Editing a minibinder against CheD

The target is the probable chemoreceptor glutamine deamidase CheD from Gammaproteobacteria.

Target sequence: MRKPVGAAEVILAPGDVSFATQPTRLRTLLGSCVAITFWHPQRHIGGMCHFMLPARARHAQPLDGRYADEALEVLLRHARANGTRAEDYQVKLFGGGEMFPGQPPTLPMQDVARQNVRAALALAEHHHLKLIAQDLGSTGYRTIMFDLWNGNVWVRHKPMGILRDNA

Starting binder: MKVRPKKKFGKDEDGGWEEYDVNSYNNDDDEEDLEDELEEEEEELLKLFPKYYGLSEEEYIKLYKKLYKEAQQ

Here is the predicted structure of the unmutated complex.
Amino acid sequence: MRKPVGAAEVILAPGDVSFATQPTRLRTLLGSCVAITFWHPQRHIGGMCHFMLPARARHAQPLDGRYADEALEVLLRHARANGTRAEDYQVKLFGGGEMFPGQPPTLPMQDVARQNVRAALALAEHHHLKLIAQDLGSTGYRTIMFDLWNGNVWVRHKPMGILRDNA
Amino acid sequence: MKVRPKKKFGKDEDGGWEEYDVNSYNNDDDEEDLEDELEEEEEELLKLFPKYYGLSEEEYIKLYKKLYKEAQQ
Repeated sequence: MRKPVGAAEVILAPGDVSFATQPTRLRTLLGSCVAITFWHPQRHIGGMCHFMLPARARHAQPLDGRYADEALEVLLRHARANGTRAEDYQVKLFGGGEMFPGQPPTLPMQDVARQNVRAALALAEHHHLKLIAQDLGSTGYRTIMFDLWNGNVWVRHKPMGILRDNA
Repeated sequence: MKVRPKKKFGKDEDGGWEEYDVNSYNNDDDEEDLEDELEEEEEELLKLFPKYYGLSEEEYIKLYKKLYKEAQQ
């Protein structure tokens, strides 16, 4: 399906969660962060999050999309508000690239990409999400364009090994 | 599990666009316009969030130290 005339465009910053019920392109850029995409194949509605860490120690209101468990809960609440169930959605996962590869992690924040990948996969399993595609891990950035009119996700992945002649 | 993309274009060794569409294929006659559109949209993204992207290792560690501290509160 081609891009509809007048399709909306939404850019997600780190920590944003967005859910749309009209033709929309959702856009984000991921390093160590992870995006979860939800797409309803019959209604052509869905959403995306851009989480930065697996969880926080104490949940407060409002839910905070920077944390994987809370970002997923926001998506699930939107699904319910639209009269759908989580199992109605096709789910994809992207991101979790190591930004400074080449040495063993010695600090927790040096391992955050792997922590986020594990969190996304664990949440998908725990919630019995219909995970149909993933592009996770490795190194570097991923640019994500998610089109709600057909459910397609375009990804451009730039691994950190591309430029060998950095100073 | 990594599901392989169905279609790539603009790919050199270093970062072509990959499509993750399990239900349908794009029409080939849209390929040039789509690639230009996606590249323009990527350039916009790179400009909008400089405090999160393009960071040195020291800046990255500082950002995530702050995030981890906040997460423990």

All structures and binding outcomes here are computer predictions, not measurements.

Step 1 edits the starting binder, the first template: M to Y at position 1 and E to D at position 42. M1's backbone hydrogen-bonds to target Q134; E42, in the first helix, contacts target T143, R156 and K158. Is the predicted binder better or worse?

Result: Neither, so the template stays. The shorter D42 still bonds to target T143 and R156, which may suffice, while Y1 makes no lasting contact.

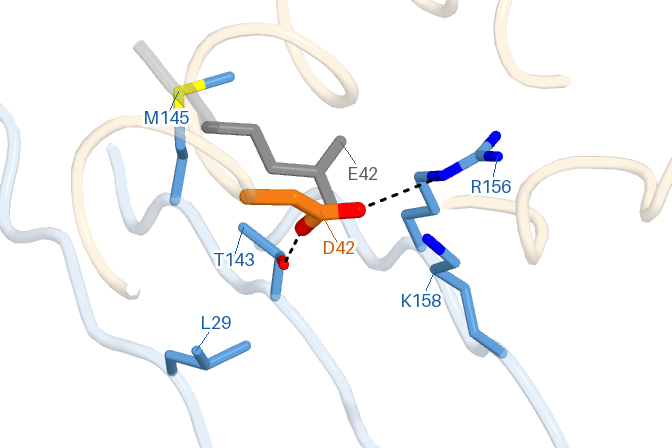
E to D at position 42 near target T143, R156 and K158, with the old side chain gray, the new orange and target residues blue. In every panel, a dashed line is a polar contact in that particular model; the text counts only contacts that most of the models share.

Step 2 tries E to L at position 42 and Y to I at position 52. E42 salt-bridges target R156 and K158; loop residue Y52 lies against target P14 and M52. Would the modelled complex be more or less stable?

Result: Less stable. L42 touches only target T143, and I52 only target P14. Lost polar bonds or reduced packing could be responsible.

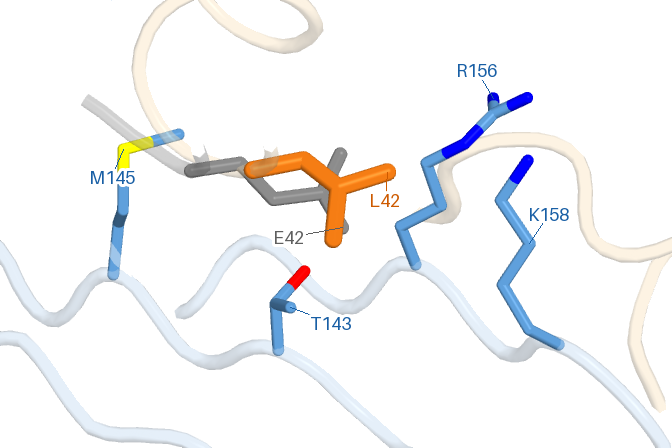
E to L at position 42 near target T143, R156 and K158.

Step 3 makes D to E at position 14 and E to K at position 44. Loop residue D14 grazes target H157, K158 and I162; first-helix E44 salt-bridges target R27. Would this variant be expected to bind better than the template?

Result: Probably not; they would be even. E14 remains peripheral and K44 puts a like charge beside target R27, suggesting that salt bridge is dispensable.

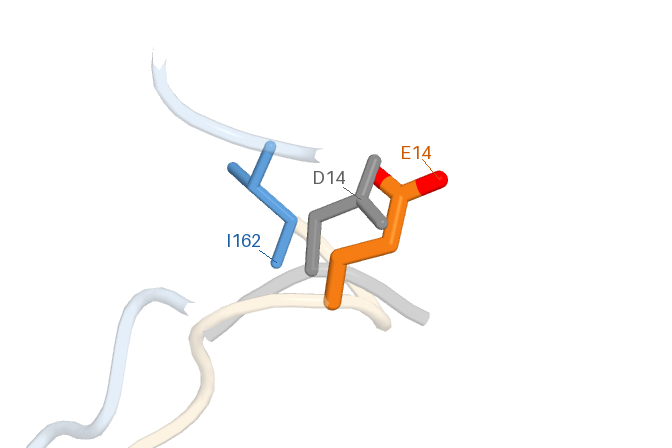
D to E at position 14 near target I162.

Step 4 pairs L to F at position 48 with E to T at position 57. First-helix L48 touches target I11; second-helix E57 touches target F100. Does predicted binding improve or decline?

Result: Neither. Both contacts survive and F48 also reaches target A13, but binder Y53 loses its hydrogen bond to target L29. Gains and losses may cancel.

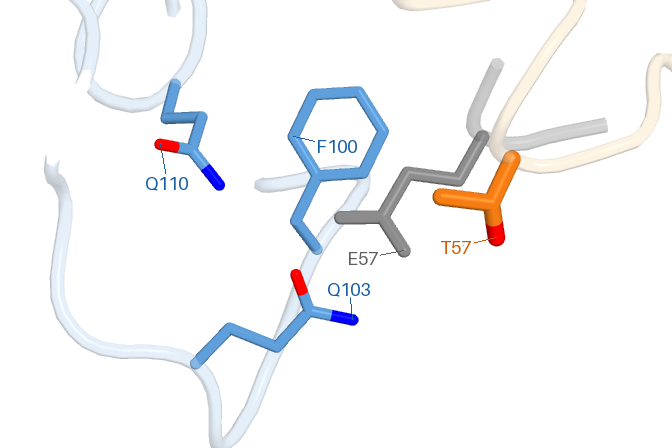
E to T at position 57 near target F100, Q103 and Q110.

Step 5 tries D to G at position 14 and E to K at position 39. D14 sits at the interface's edge; first-helix E39 salt-bridges target R156. Would the modelled complex gain or lose stability?

Result: It is about equally stable. Neither new residue holds a target contact, so both originals appear expendable.

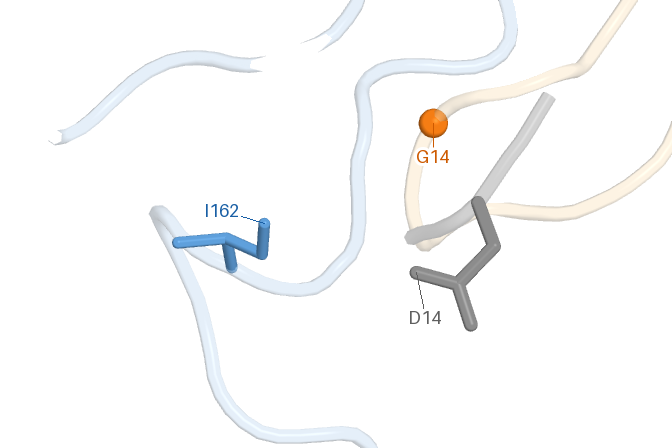
D to G at position 14 near target I162.

Step 6 makes E to Y at position 18 and E to L at position 41. Second-strand E18 pairs with target V155 near target D135. First-helix E41 salt-bridges target R25 and R27 near target E9. Would this beat the template in predicted binding?

Result: Most likely, yes, and it becomes the template. Y18 keeps the backbone pairing, while L41 nestles among target I11, R27, T143 and M145. Both edits remove an acid near a target acid, and leucine adds nonpolar packing, so either could contribute.

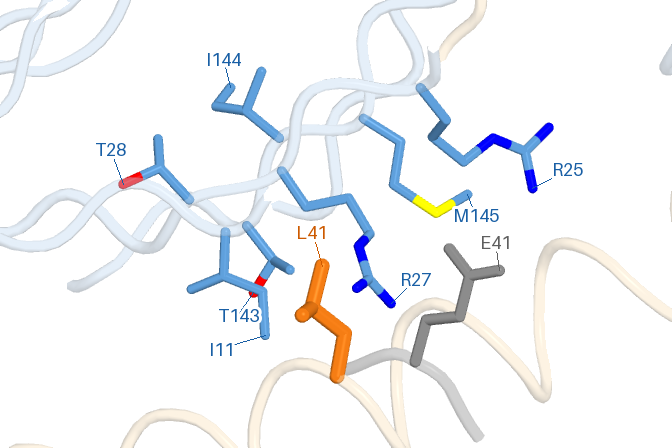
E to L at position 41 near target I11, R27, T143 and M145.

Step 7 edits the first helix: L to K at position 41 and L to M at position 45. L41 occupies the patch just described; L45 touches target I11, T28 and L29. Is the predicted binder better or worse?

Result: Worse. M45 keeps the same partners, whereas K41 salt-bridges target E9 but leaves I11 and T143 and sits by positive R27. This target patch seems to prefer a nonpolar side chain to either charge.

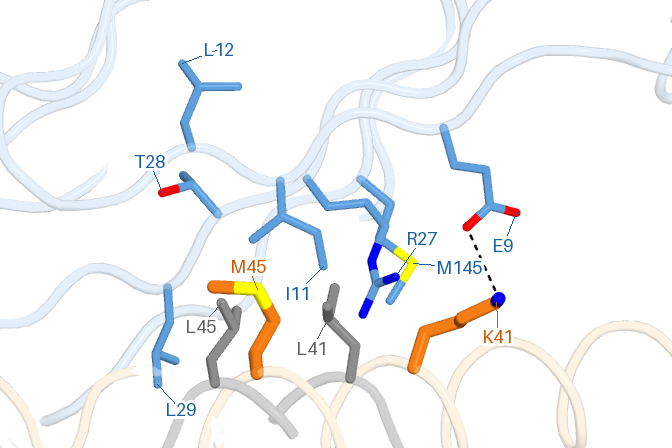
L to K at position 41 and L to M at position 45 near target E9, I11, R27 and L29.

Step 8 combines E to Q at position 37 with E to L at position 42. First-helix E37 salt-bridges target R25 and touches M145; E42 now meets target L29 and K158. Would the modelled complex be more or less stable?

Result: Far less stable. No reliable binding arrangement emerges, so contacts cannot explain it, though leucine at position 42 also accompanies the decline in step 2.

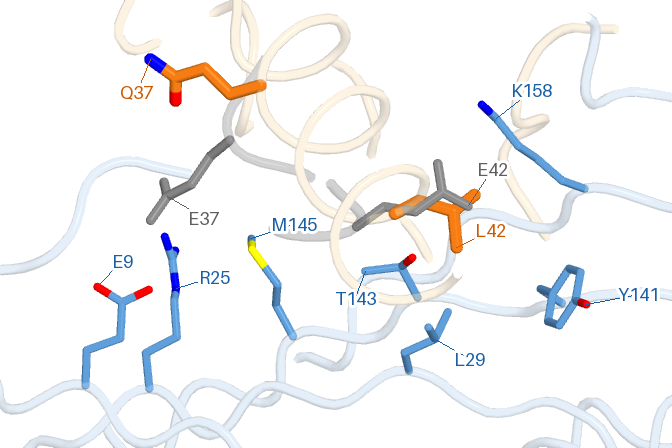
E to Q at position 37 and E to L at position 42 near target R25, L29 and K158.

Step 9 tries Y to N at position 20 and Y to P at position 68. Second-strand Y20 rests on target F94 and V155 and hydrogen-bonds to D135. Second-helix Y68 meets target L53, P108, M109 and Q115. Would this be expected to outbind the template?

Result: Probably not; it would fall far short, and its placement is uncertain. Both edits remove aromatic packing, and proline may also disrupt the helix.

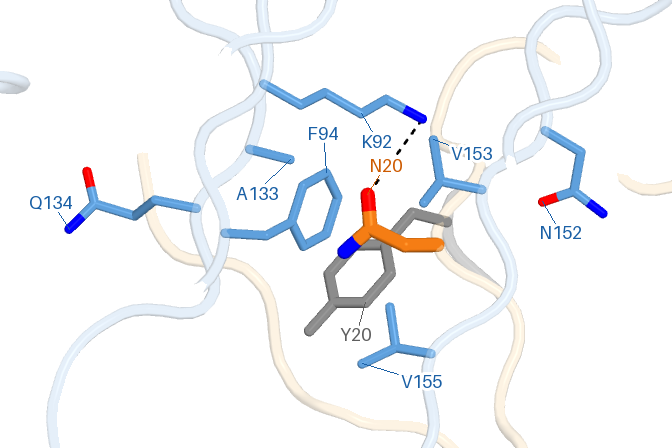
Y to N at position 20 near target K92, F94 and V155.

Step 10 edits the second helix: E to D at position 57 and Y to A at position 60. Both originals touch target F100; Y60 also contacts target M99 and hydrogen-bonds to S32. Does predicted binding improve or decline?

Result: It declines sharply. D57 still lies against target F100, but A60 only brushes it. Losing the tyrosine ring and hydroxyl is the likelier cause, especially as position 57 tolerates threonine in step 4.

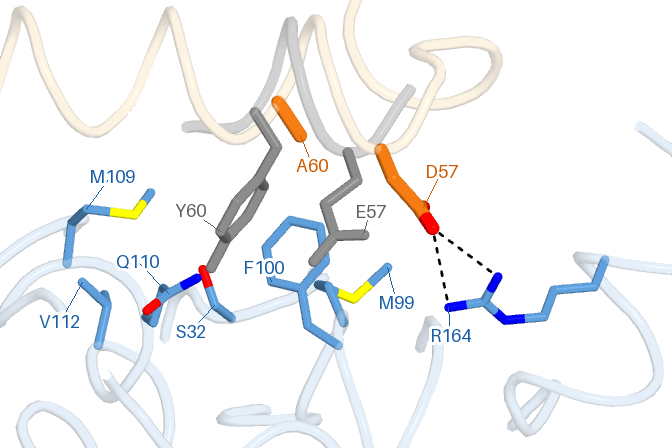
E to D at position 57 and Y to A at position 60 near target S32, M99 and F100.

Step 11 makes L to I at position 34 and E to Q at position 42. First-helix L34 touches target M145 and W154; E42 touches target L29 and salt-bridges K158. Would the modelled complex gain or lose stability?

Result: It gains stability, and this variant becomes the template. I34 keeps the same partners, while Q42 hydrogen-bonds to target T143 and R156. The binder also shifts: its Y18 reaches target R156 and K158, and its Y25 replaces Y20 beside target F94. Glutamine's amide, both donor and acceptor, may suit its polar neighbors, but neither edit is tested alone.

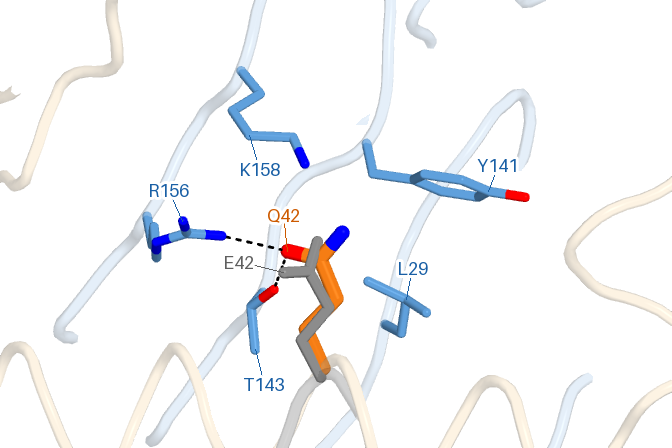
E to Q at position 42 near target L29, T143 and R156.

Step 12 tries Y to K at position 68 and A to D at position 71, late in the second helix. Y68 contacts target L53, M109 and Q115; A71 fits against target R56, A57 and Y67. Would this beat the template in predicted binding?

Result: Probably not; it would fall far short. The binder moves, K68 hardly reaches target L53 and M109, and D71 loses target Y67. Charged groups seem poor substitutes for this packing.

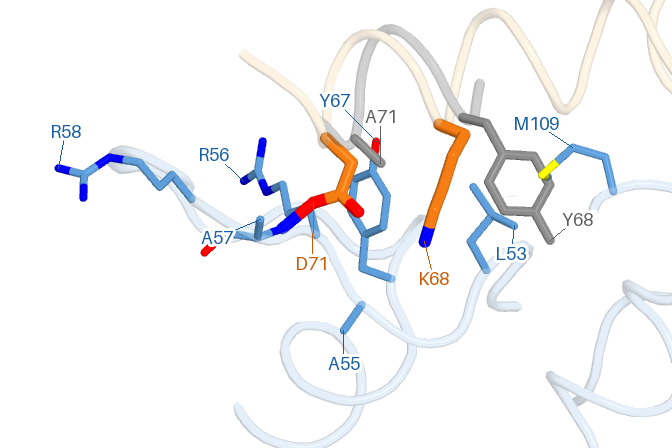
Y to K at position 68 and A to D at position 71 near target L53, R56, Y67 and M109.

Step 13 pairs G to V at position 54 with A to M at position 71. Through their backbones, loop residue G54 hydrogen-bonds to target Y141, and A71 to target A57. Is the predicted binder better or worse?

Result: Much worse. Both bonds disappear; V54 skims target Y141 and M71 leans on target A55 and R56. Larger side chains may prevent close backbone approach at either site.

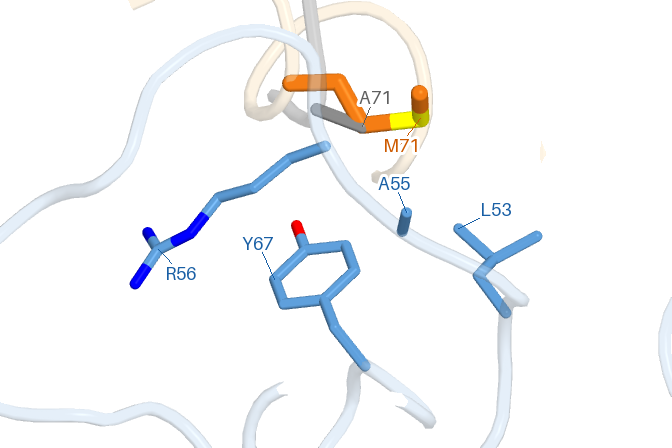
A to M at position 71 near target A55, R56 and Y67.

Step 14 makes L to D at position 38 and Q to S at position 42. First-helix L38 sits among target T143, M145, W154 and R156; Q42 bonds to target T143 and R156. Would the modelled complex be more or less stable?

Result: Far less stable. In a shifted arrangement, D38 salt-bridges target R156 but loses its other partners, and S42 reaches only target T143. A new charge pair apparently cannot replace the lost packing and hydrogen bonding.

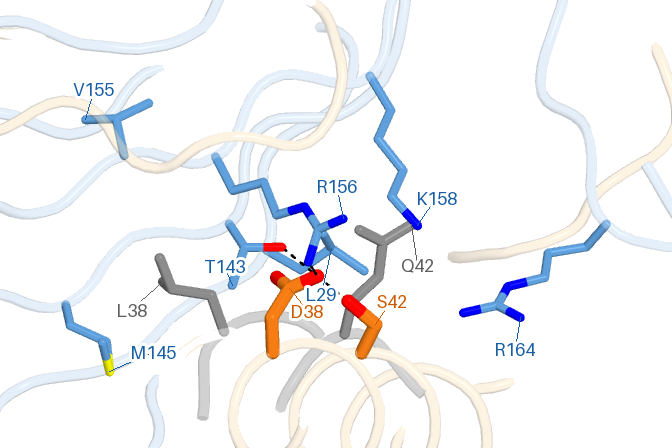
L to D at position 38 and Q to S at position 42 near target T143, M145 and R156.

Step 15 tries Q to Y at position 42 and E to Y at position 70. Q42 meets target L29, T143 and R156; second-helix E70 salt-bridges target R66. Would this be expected to outbind the template?

Result: Probably not; it would fall far short. With no trustworthy arrangement to inspect, crowding at position 42 and the missing salt bridge are only possible explanations.

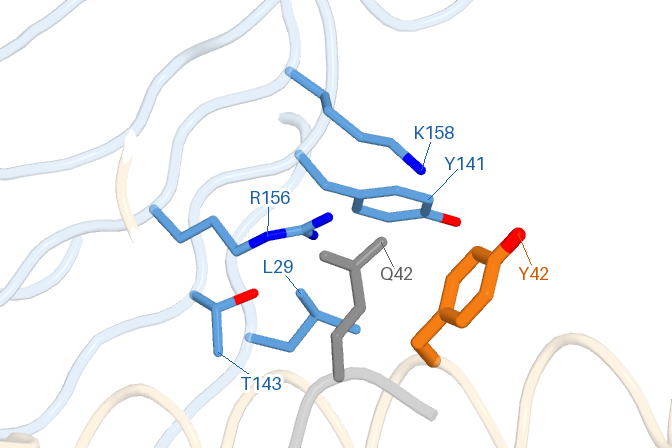
Q to Y at position 42, overlaid on the template's pose, near target L29, T143 and R156.

Step 16 combines D to S at position 21 with E to L at position 37. Second-strand D21 pairs with the backbone of target H157; E37 salt-bridges target R25 and touches M145. Does predicted binding improve or decline?

Result: Neither, so the template stays. S21 preserves the backbone bond and L37 still touches target M145, suggesting neither charge is essential.

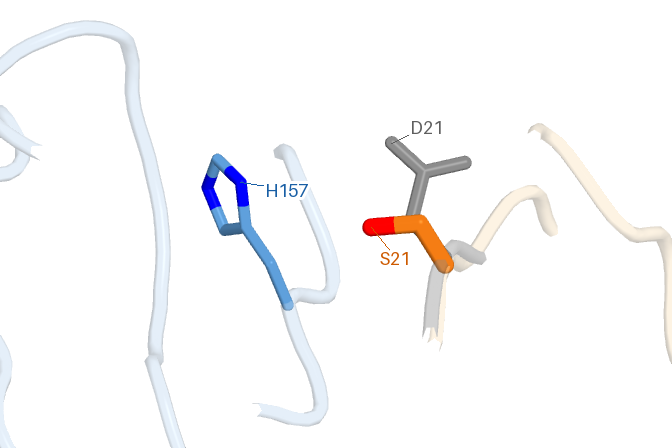
D to S at position 21 near target H157.

Step 17 makes Y to I at position 25 and L to P at position 55. Second-strand Y25 lies against target F94, A133 and V155 and hydrogen-bonds to target K92, D135 and V153. Loop residue L55 grazes target F100. Would the modelled complex gain or lose stability?

Result: It loses stability. The binder shifts and I25 holds no lasting contact, while P55 remains peripheral. Losing the aromatic anchor is the likelier cause, though proline could also strain the loop.

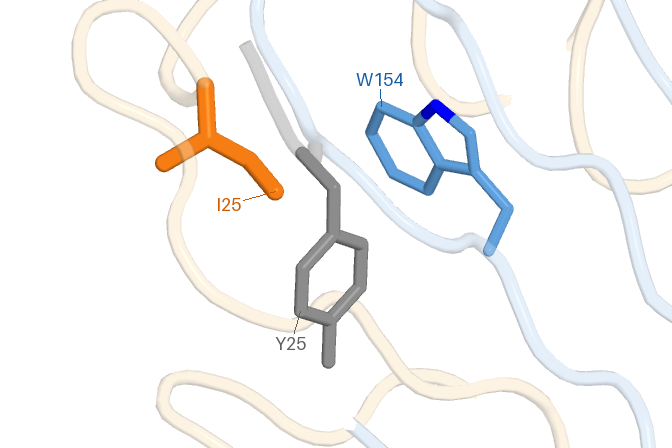
Y to I at position 25 near target W154, with the template overlaid on the variant's pose.

The best design comes from step 11, and its predicted binding is far better than the starting binder's. It carries E to Y at position 18, L to I at position 34, E to L at position 41 and E to Q at position 42.

Final sequence: MKVRPKKKFGKDEDGGWYEYDVNSYNNDDDEEDIEDELEELQEELLKLFPKYYGLSEEEYIKLYKKLYKEAQQ

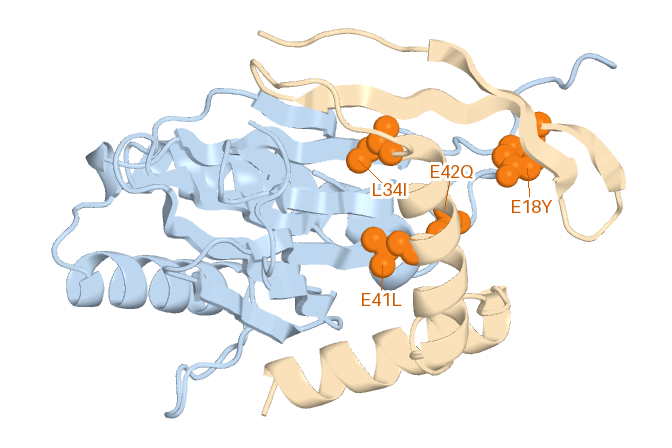
The whole final complex, with the target pale blue, the binder pale orange and side chains that differ from the start as orange spheres.

Because edits come in pairs, preferences at single positions are inferences. Against CheD, the predictions favor a nonpolar helix face at binder positions 34, 38, 41 and 45, covering target I11, L29, M145 and W154. Beside it, binder position 42 suits a medium-sized polar side chain, with glutamine reaching target T143 and R156. Binder tyrosines supply both packing and hydrogen bonds: Y25 by target F94 and D135, Y60 by target S32 and F100, and Y68 by target M109 and Q115. Small residues at binder positions 54 and 71 appear to let the backbone approach closely.

The predictions disfavor charges at binder positions 38, 41, 68 and 71, leucine or tyrosine at 42, added bulk at 54 and 71, and removal of the anchoring tyrosines. The salt bridges from binder positions 37, 39 and 44 appear to matter much less than that close packing.